# An antibody Fv against a Macrococcus helix-turn-helix transcriptional regulator

Target sequence: MDLIKPPNLKLKQYMIEHDIKQKELAKVLGITQSLFSQKINENRSTFSLEEVRLLCAYLGLNMHEYFFEENVPKLGLKIKED

Starting Fv, heavy (H:) and light (L:) chains each numbered sequentially: VH: QVQLQESGAEVMKPGASVKISCKATGYTSNKGFIEWVKQRPGHGLEWIGEIVMLFFRTYYNEKFKGKATFTADTSSNTAYMQLSSLTSEDSAVYYCARMFTTGGYWGQGTTLTVSS VL: DIELTQSPATLSVTPGDSVSLSCRASQSIEDDLHWYQQKSHESPRLLIKYASRLESGIPSRFSGSGSGTDFTLSINSVETEDFGMYFCQQADDLPDTFGGGTKLEIK

In silico complex, binder last:
Amino acid sequence: MDLIKPPNLKLKQYMIEHDIKQKELAKVLGITQSLFSQKINENRSTFSLEEVRLLCAYLGLNMHEYFFEENVPKLGLKIKED
Amino acid sequence: QVQLQESGAEVMKPGASVKISCKATGYTSNKGFIEWVKQRPGHGLEWIGEIVMLFFRTYYNEKFKGKATFTADTSSNTAYMQLSSLTSEDSAVYYCARMFTTGGYWGQGTTLTVSS
Amino acid sequence: DIELTQSPATLSVTPGDSVSLSCRASQSIEDDLHWYQQKSHESPRLLIKYASRLESGIPSRFSGSGSGTDFTLSINSVETEDFGMYFCQQADDLPDTFGGGTKLEIK
Repeated sequence: MDLIKPPNLKLKQYMIEHDIKQKELAKVLGITQSLFSQKINENRSTFSLEEVRLLCAYLGLNMHEYFFEENVPKLGLKIKED
Repeated sequence: QVQLQESGAEVMKPGASVKISCKATGYTSNKGFIEWVKQRPGHGLEWIGEIVMLFFRTYYNEKFKGKATFTADTSSNTAYMQLSSLTSEDSAVYYCARMFTTGGYWGQGTTLTVSS
Repeated sequence: DIELTQSPATLSVTPGDSVSLSCRASQSIEDDLHWYQQKSHESPRLLIKYASRLESGIPSRFSGSGSGTDFTLSINSVETEDFGMYFCQQADDLPDTFGGGTKLEIK
């Protein structure tokens, strides 16, 4: 059984550390909070490149570090790539 | 830190339009929302709506749709609210703010008086 | 719209007293309740965000508690600079709404 790495973990941690709610970021993207939740959890939806650019511009984040940096899973966890 | 400077007081005739400005300065002046709040003398606070400065995305309280219009100029970090078809009920102090999510900064308020 | 009901409308106290201000929401807003102070002829000032988180630069005699529908702002040992209006605000559901305010005045 393959374990799926939690999606957008760096972004989620940043939001917790800075008191940033999904409602706020959903407004930034012009989408509902429900759709934002689906995208950040990659539940049948993902952020588009434009949405990634908007989030990084709004939050002042390095796009590569938060959305494109890959880490090998520790302790045998797999990254979902297909 | 963020500072919000509003345009000066206005005296207007019924039926006119007015545009109130809110200039943001400081290290993170282009981040967050600019929110607009109405306060009539002796009344509480009413949320008019908000604009995401960087992307010009707007959200309005339904009560103020058709009355208020938000715009922004990112080159000057200035948000604008236009109030149209003024009536005496529009006489109030209007604040721009970055409320609780980005440090709780408020402009000094713009007093609007609409009189015939 | 979510209605916020503040009570009492007015509190008359002597400096040094401790007070509690109530804000009740018409439906659950979890912790999305924020407290502001407004002195005469001044802009509102954020005191507490998310029900209980003290804003930077606000004296520790201010505190907030509650979740869901019932929220309290407490001032331990009121100082003369604390007199003025206090408003609660919810941002859980649009439009954002404010309570009617509580006036804290000298007895």

Every structure here was computed, and every statement about binding comes from a prediction of the interface, not a measurement.

## The contacts around V28 and Y58

Round 1 paired H:F55W with L:Y50L. H:F55, in CDR-H2, lay against the target's V28, L54, A57 and Y58 (target residues carry no prefix), while L:Y50 rested on K21. The pair was predicted to impair binding. No reliable pose emerged, so the bulkier indole and the lost tyrosine ring were both possible causes.

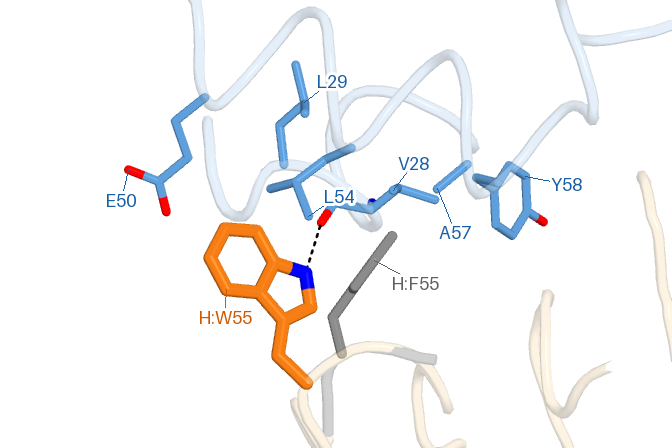
H:F55W near the target's V28, L54, A57 and Y58, with the old side chain gray, the new one orange and target residues blue. Only one of the repeated predictions is pictured each time, with dashes for its possible hydrogen bonds; some don't hold up in repeat predictions, and the text doesn't count them.

Round 2 combined H:G32D, at a CDR-H1 glycine that grazed Y58, with L:D92F, at a CDR-L3 aspartate that held K23 by a salt bridge and a backbone hydrogen bond. By the model, this variant was far less likely to bind. Its placement was uncertain, though phenylalanine could not have kept the salt bridge.

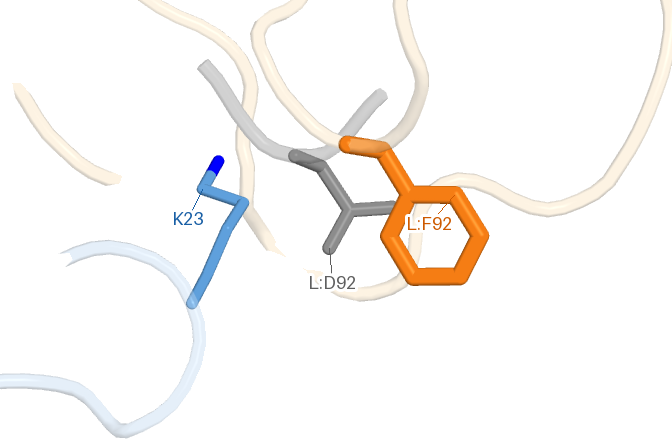
L:D92F beside K23.

In round 3 the swaps were H:F33H and H:V52S. H:F33 covered E24, K27 and V28, and H:V52 just reached K27, V28 and Y58. Predicted binding was badly impaired, with no dependable pose. Both swaps put polar groups near V28, which may have spoiled a hydrophobic contact.

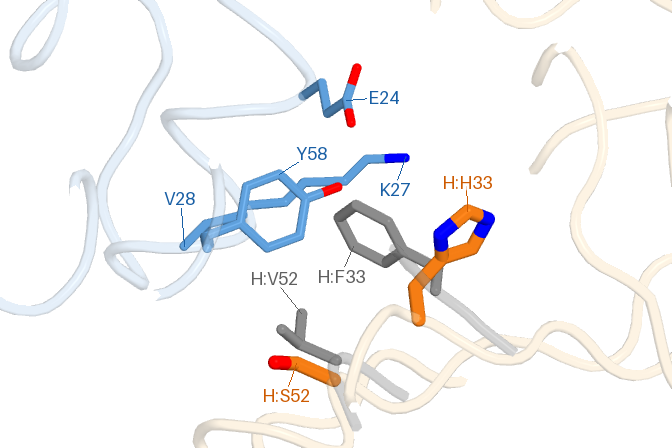
H:F33H and H:V52S, laid onto the earlier pose, with E24, K27, V28 and Y58.

Round 4 took H:G32D alone, again replacing the glycine at the edge of Y58. The model made this variant less likely to bind. The aspartate still only grazed Y58, and although H:K31 settled against that ring, L:D92 lost its salt bridge to K23. An acid near E24 may have been unwelcome. The steeper fall in round 2 suggested that L:D92F had added harm of its own.

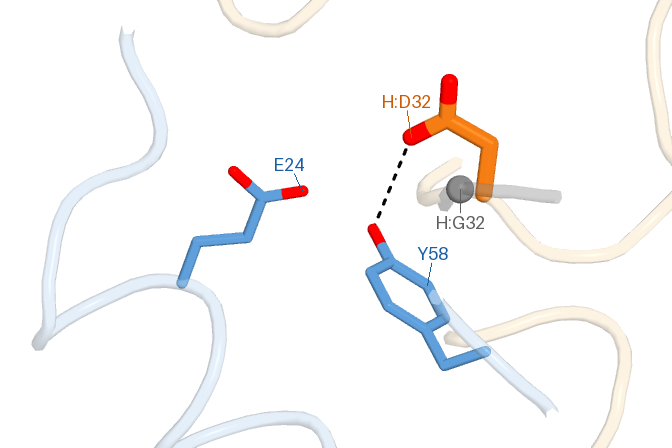
H:G32D near E24 and Y58.

Round 5 made the swap H:V52L in CDR-H2, where valine had been marginally in touch with K27, V28 and Y58. It was predicted to improve binding and became the baseline. Leucine sat against both V28 and Y58, its extra length probably filling space that valine had left open.

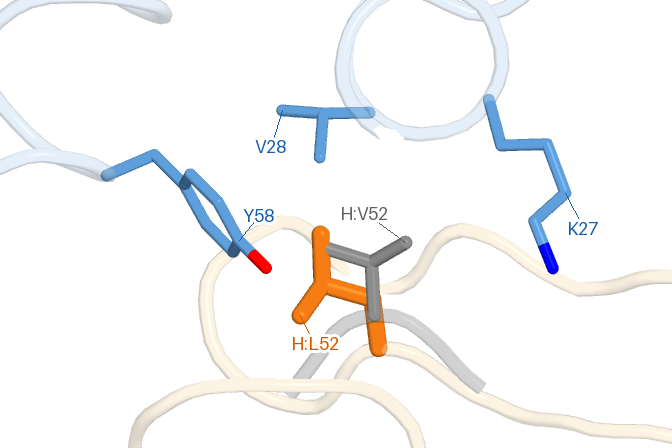
H:V52L with K27, V28 and Y58.

Round 6 introduced H:K31W and H:Y59W. The lysine brushed Y58 and L59, while the tyrosine lay along K27 and hydrogen-bonded to its backbone. Together the swaps were predicted to impair binding. H:W31 found no lasting partner, and H:W59 stayed against K27 without the hydrogen bond. H:R57 also left G30. These losses apparently outweighed new contacts from H:F33 to Y58 and from L:K49 to D19.

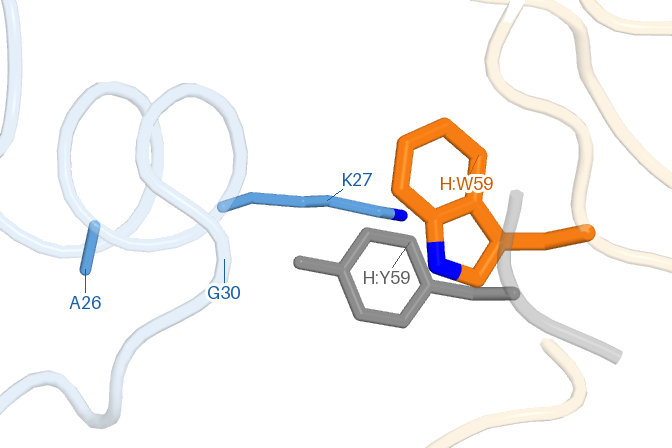
H:Y59W beside A26, K27 and G30.

## The charges at D19 and K23

Round 7 carried L:R53E and L:D92S. L:R53, in CDR-L2, formed a salt bridge with D19 while sitting near the like-charged K21, and L:D92 paired with K23. The variant was much less likely to bind, by the model. L:E53 now faced D19 with the same charge, and L:S92 hardly reached K23. Losing charge complementarity was the likely cause, though the cost could not be divided between the swaps.

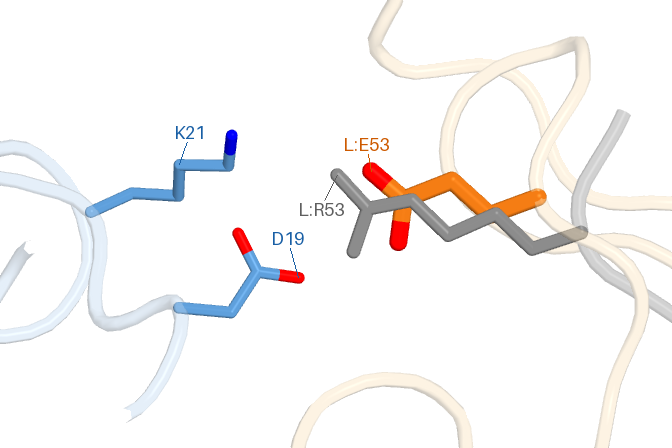
L:R53E near D19 and K21.

## The ring beside K27

Round 8 tested H:F33H by itself, at a phenylalanine that lay against K27 in this baseline. The predicted impairment was large, and the model could not place the Fv with confidence. Histidine alone was enough to do the damage, perhaps because a smaller, polar ring suited the aliphatic stem of K27 poorly.

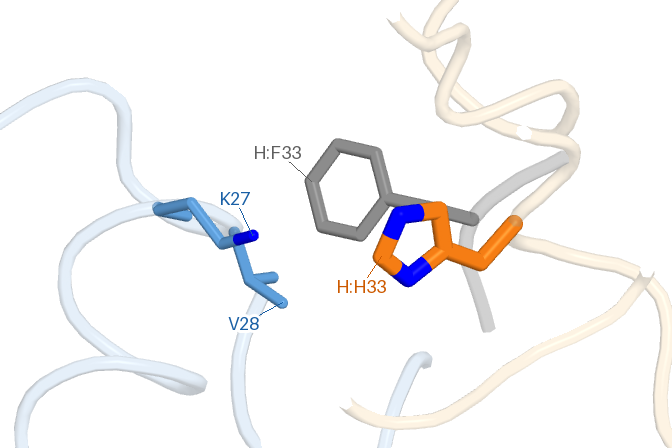
H:F33H, laid onto the earlier pose, with K27 and V28.

Round 9 joined H:K31V, at the lysine skimming Y58 and L59, to H:F33Y, at the ring on K27. The model rated the pair far less likely to bind. Without a trustworthy pose, the contacts could not say which swap was responsible.

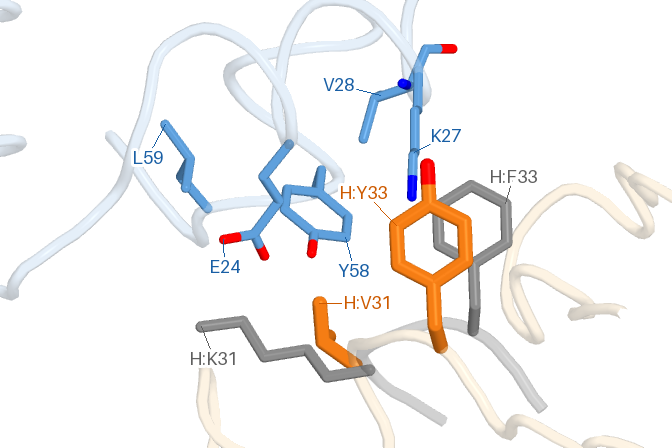
H:F33Y and H:K31V with E24, K27, V28, Y58 and L59.

## The CDR3 loops

Round 10 made H:F100P, at a CDR-H3 residue with no persistent target contact. Predicted binding was essentially unchanged, and the baseline stood. Proline made no lasting contact either, so this side chain seemed to lie outside the interface.

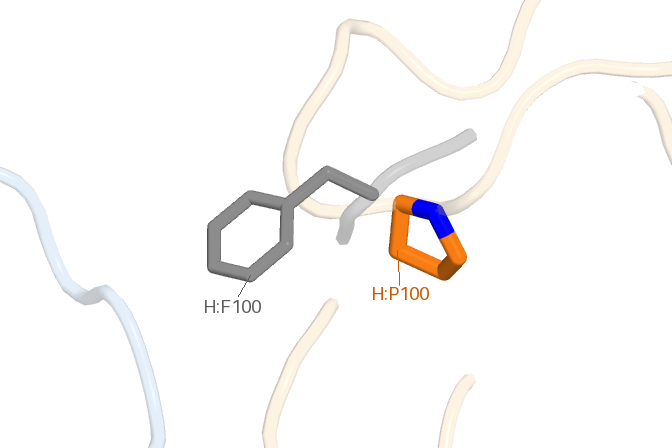
H:F100P, with the old binder laid onto the new pose and no target residue close enough to draw.

Round 11 brought H:T101N together with L:L94D. The threonine had no stable partner, and the leucine only skimmed K27. The pair was predicted to improve binding, and both swaps entered the baseline. H:N101 hydrogen-bonded to E24, and L:D94 formed salt bridges with K23 and K27. L:D32 and L:D92 let go of K23, while the L:A91 backbone bonded to it and L:Y50 bonded to the backbone of D19. Both new residues plausibly suited this charged helix face, but neither was tested alone.

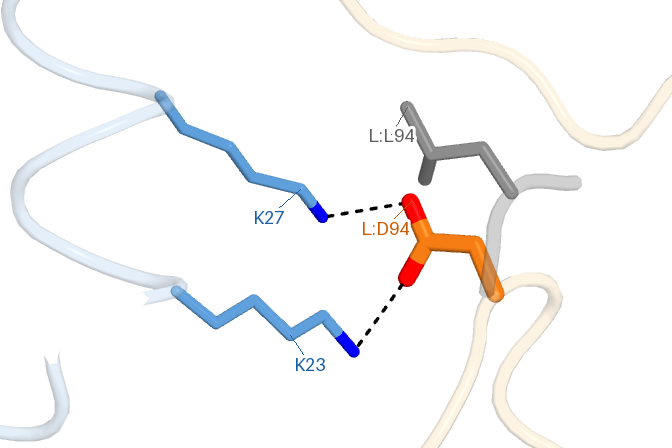
L:L94D with K23 and K27.

## CDR-H1 and the edge of CDR-L3

The swaps in round 12 were H:K31R and L:D93E. H:K31 by then rested on Y58 and L59, with a backbone hydrogen bond to Y58, whereas L:D93 was at the fringe of K23. By the model, the variant was more likely to bind, and it became the baseline.

H:R31 hydrogen-bonded to the backbones of H18 and D19, lay against I20 and Y58, and formed a salt bridge with E24. Its neighbor H:N30 gained contact with Y58 and a hydrogen bond to the A57 backbone. L:E93 stayed peripheral. The contacts pointed toward arginine, whose guanidinium can serve several acceptors at once, although the swaps had come as a pair.

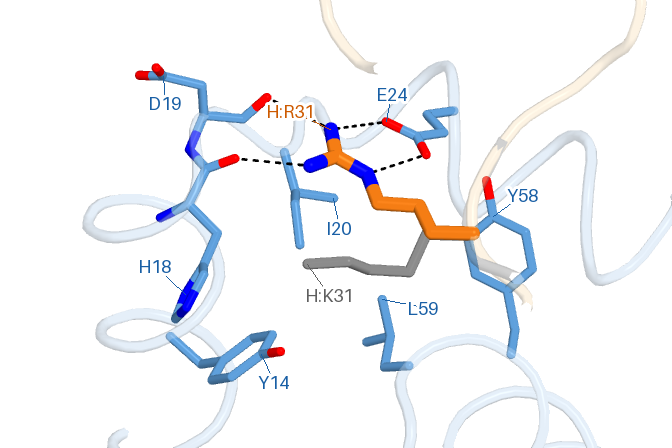
H:K31R among H18, D19, I20, E24, Y58 and L59.

Round 13 applied H:F33Y alone, where phenylalanine now covered K27 and V28. The swap was predicted to impair binding severely. Tyrosine hydrogen-bonded to the backbones of K27 and V28, H:L54 met A57, and L:D32 regained K23. However, H:R57 lost its bond to the L29 backbone and L:D94 its salt bridge to K23. Taken with the histidine result, this suggested a site intolerant of polar rings, even one that found hydrogen bonds.

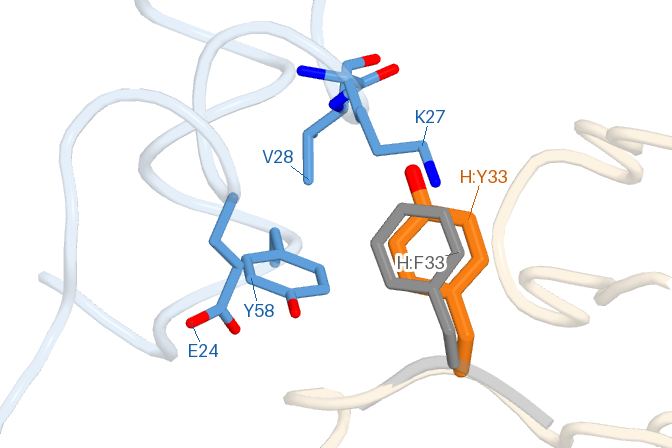
H:F33Y with E24, K27, V28 and Y58.

Round 14 was H:R31Y, replacing the arginine that engaged H18, D19, I20, E24 and Y58. The model judged binding less likely. Tyrosine merely brushed Y58, H:N30 lost A57 and Y58, and the H:G32 backbone lost its hydrogen bond to Y58. Arginine therefore seemed to anchor the whole loop.

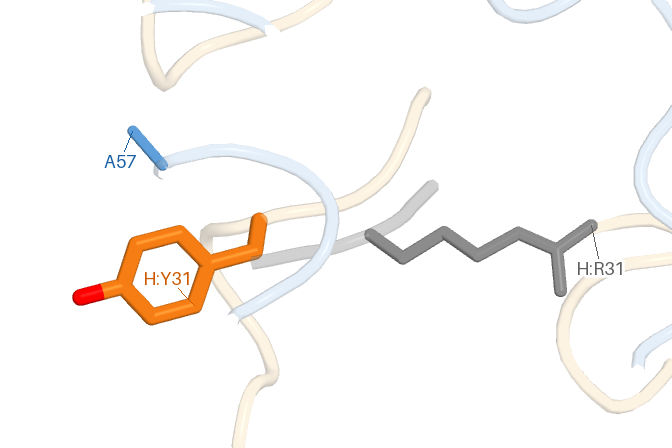
H:R31Y near A57, with the old binder laid onto the new pose.

Round 15 tried L:E93Q, at the glutamate on the margin of K23. Predicted binding hardly moved, so the baseline was kept. Glutamine was just as peripheral, implying that charge mattered little here and supporting arginine as the main contributor in round 12.

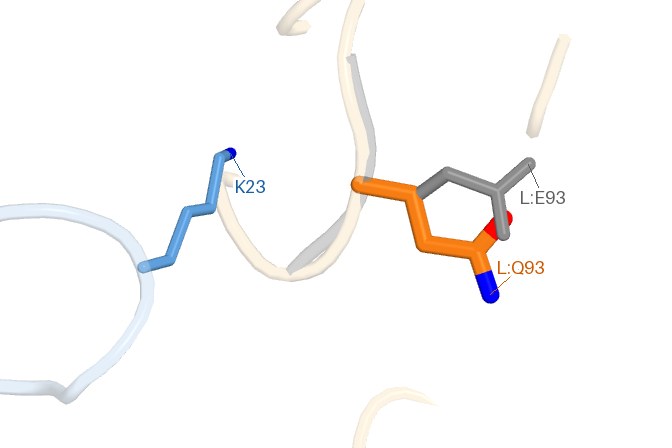
L:E93Q beside K23.

## The flanks at Y58 and D19

Round 16 combined H:L54K with L:Y50Q. The leucine leaned on Y58, and the tyrosine lay across D19 and K21, hydrogen-bonded to the D19 backbone. These swaps were predicted to impair binding. H:K54 made no sustained contact, and L:Q50 only skimmed D19 and K21. H:F55 picked up A57 and Y58, apparently too little to make up for the losses on both flanks.

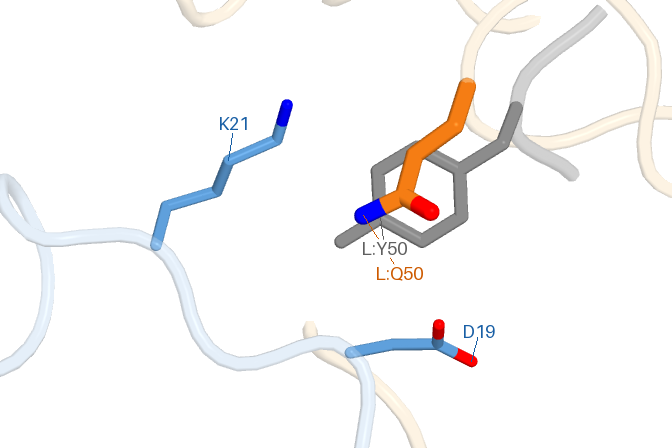
L:Y50Q with D19 and K21.

## What this target wants

The best design was the baseline from round 12, carrying H:K31R, H:V52L, H:T101N, L:D93E and L:L94D. Its interface was modelled with confidence, and by the model it was far more likely to bind than the starting Fv.

Final sequence: VH: QVQLQESGAEVMKPGASVKISCKATGYTSNRGFIEWVKQRPGHGLEWIGEILMLFFRTYYNEKFKGKATFTADTSSNTAYMQLSSLTSEDSAVYYCARMFNTGGYWGQGTTLTVSS VL: DIELTQSPATLSVTPGDSVSLSCRASQSIEDDLHWYQQKSHESPRLLIKYASRLESGIPSRFSGSGSGTDFTLSINSVETEDFGMYFCQQADEDPDTFGGGTKLEIK

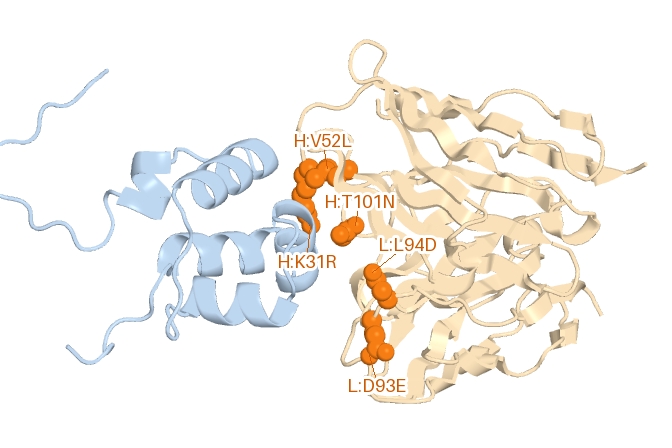
The final complex, with the target pale blue, the binder pale orange and side chains that differ from the start as orange spheres.

The predictions favored hydrophobic side chains over K27, V28 and Y58, most clearly phenylalanine at H:33 and leucine at H:52, with H:L54 and H:F55 alongside. H:Y59 and H:R57 bordered that patch with hydrogen bonds to the target's backbone.

Around it, they favored complementary polar groups: arginine at H:31 reaching E24 and the H18 and D19 backbones, and asparagine at H:101 together with aspartate at L:94. H:E50 and L:D96 added acids for K27 and K23 respectively, L:D31 met K21, and L:R53 and L:Y50 held D19. H:100 and L:93 tolerated the single swaps tried.

The predictions argued most strongly against histidine or tyrosine at H:33, and also against aspartate at H:32 and tyrosine at H:31. Tryptophan at H:31, H:55 or H:59, lysine at H:54, an acid at L:53, and removal of L:Y50 or L:D92 all fared poorly too, but only in pairs, so their individual costs remained uncertain.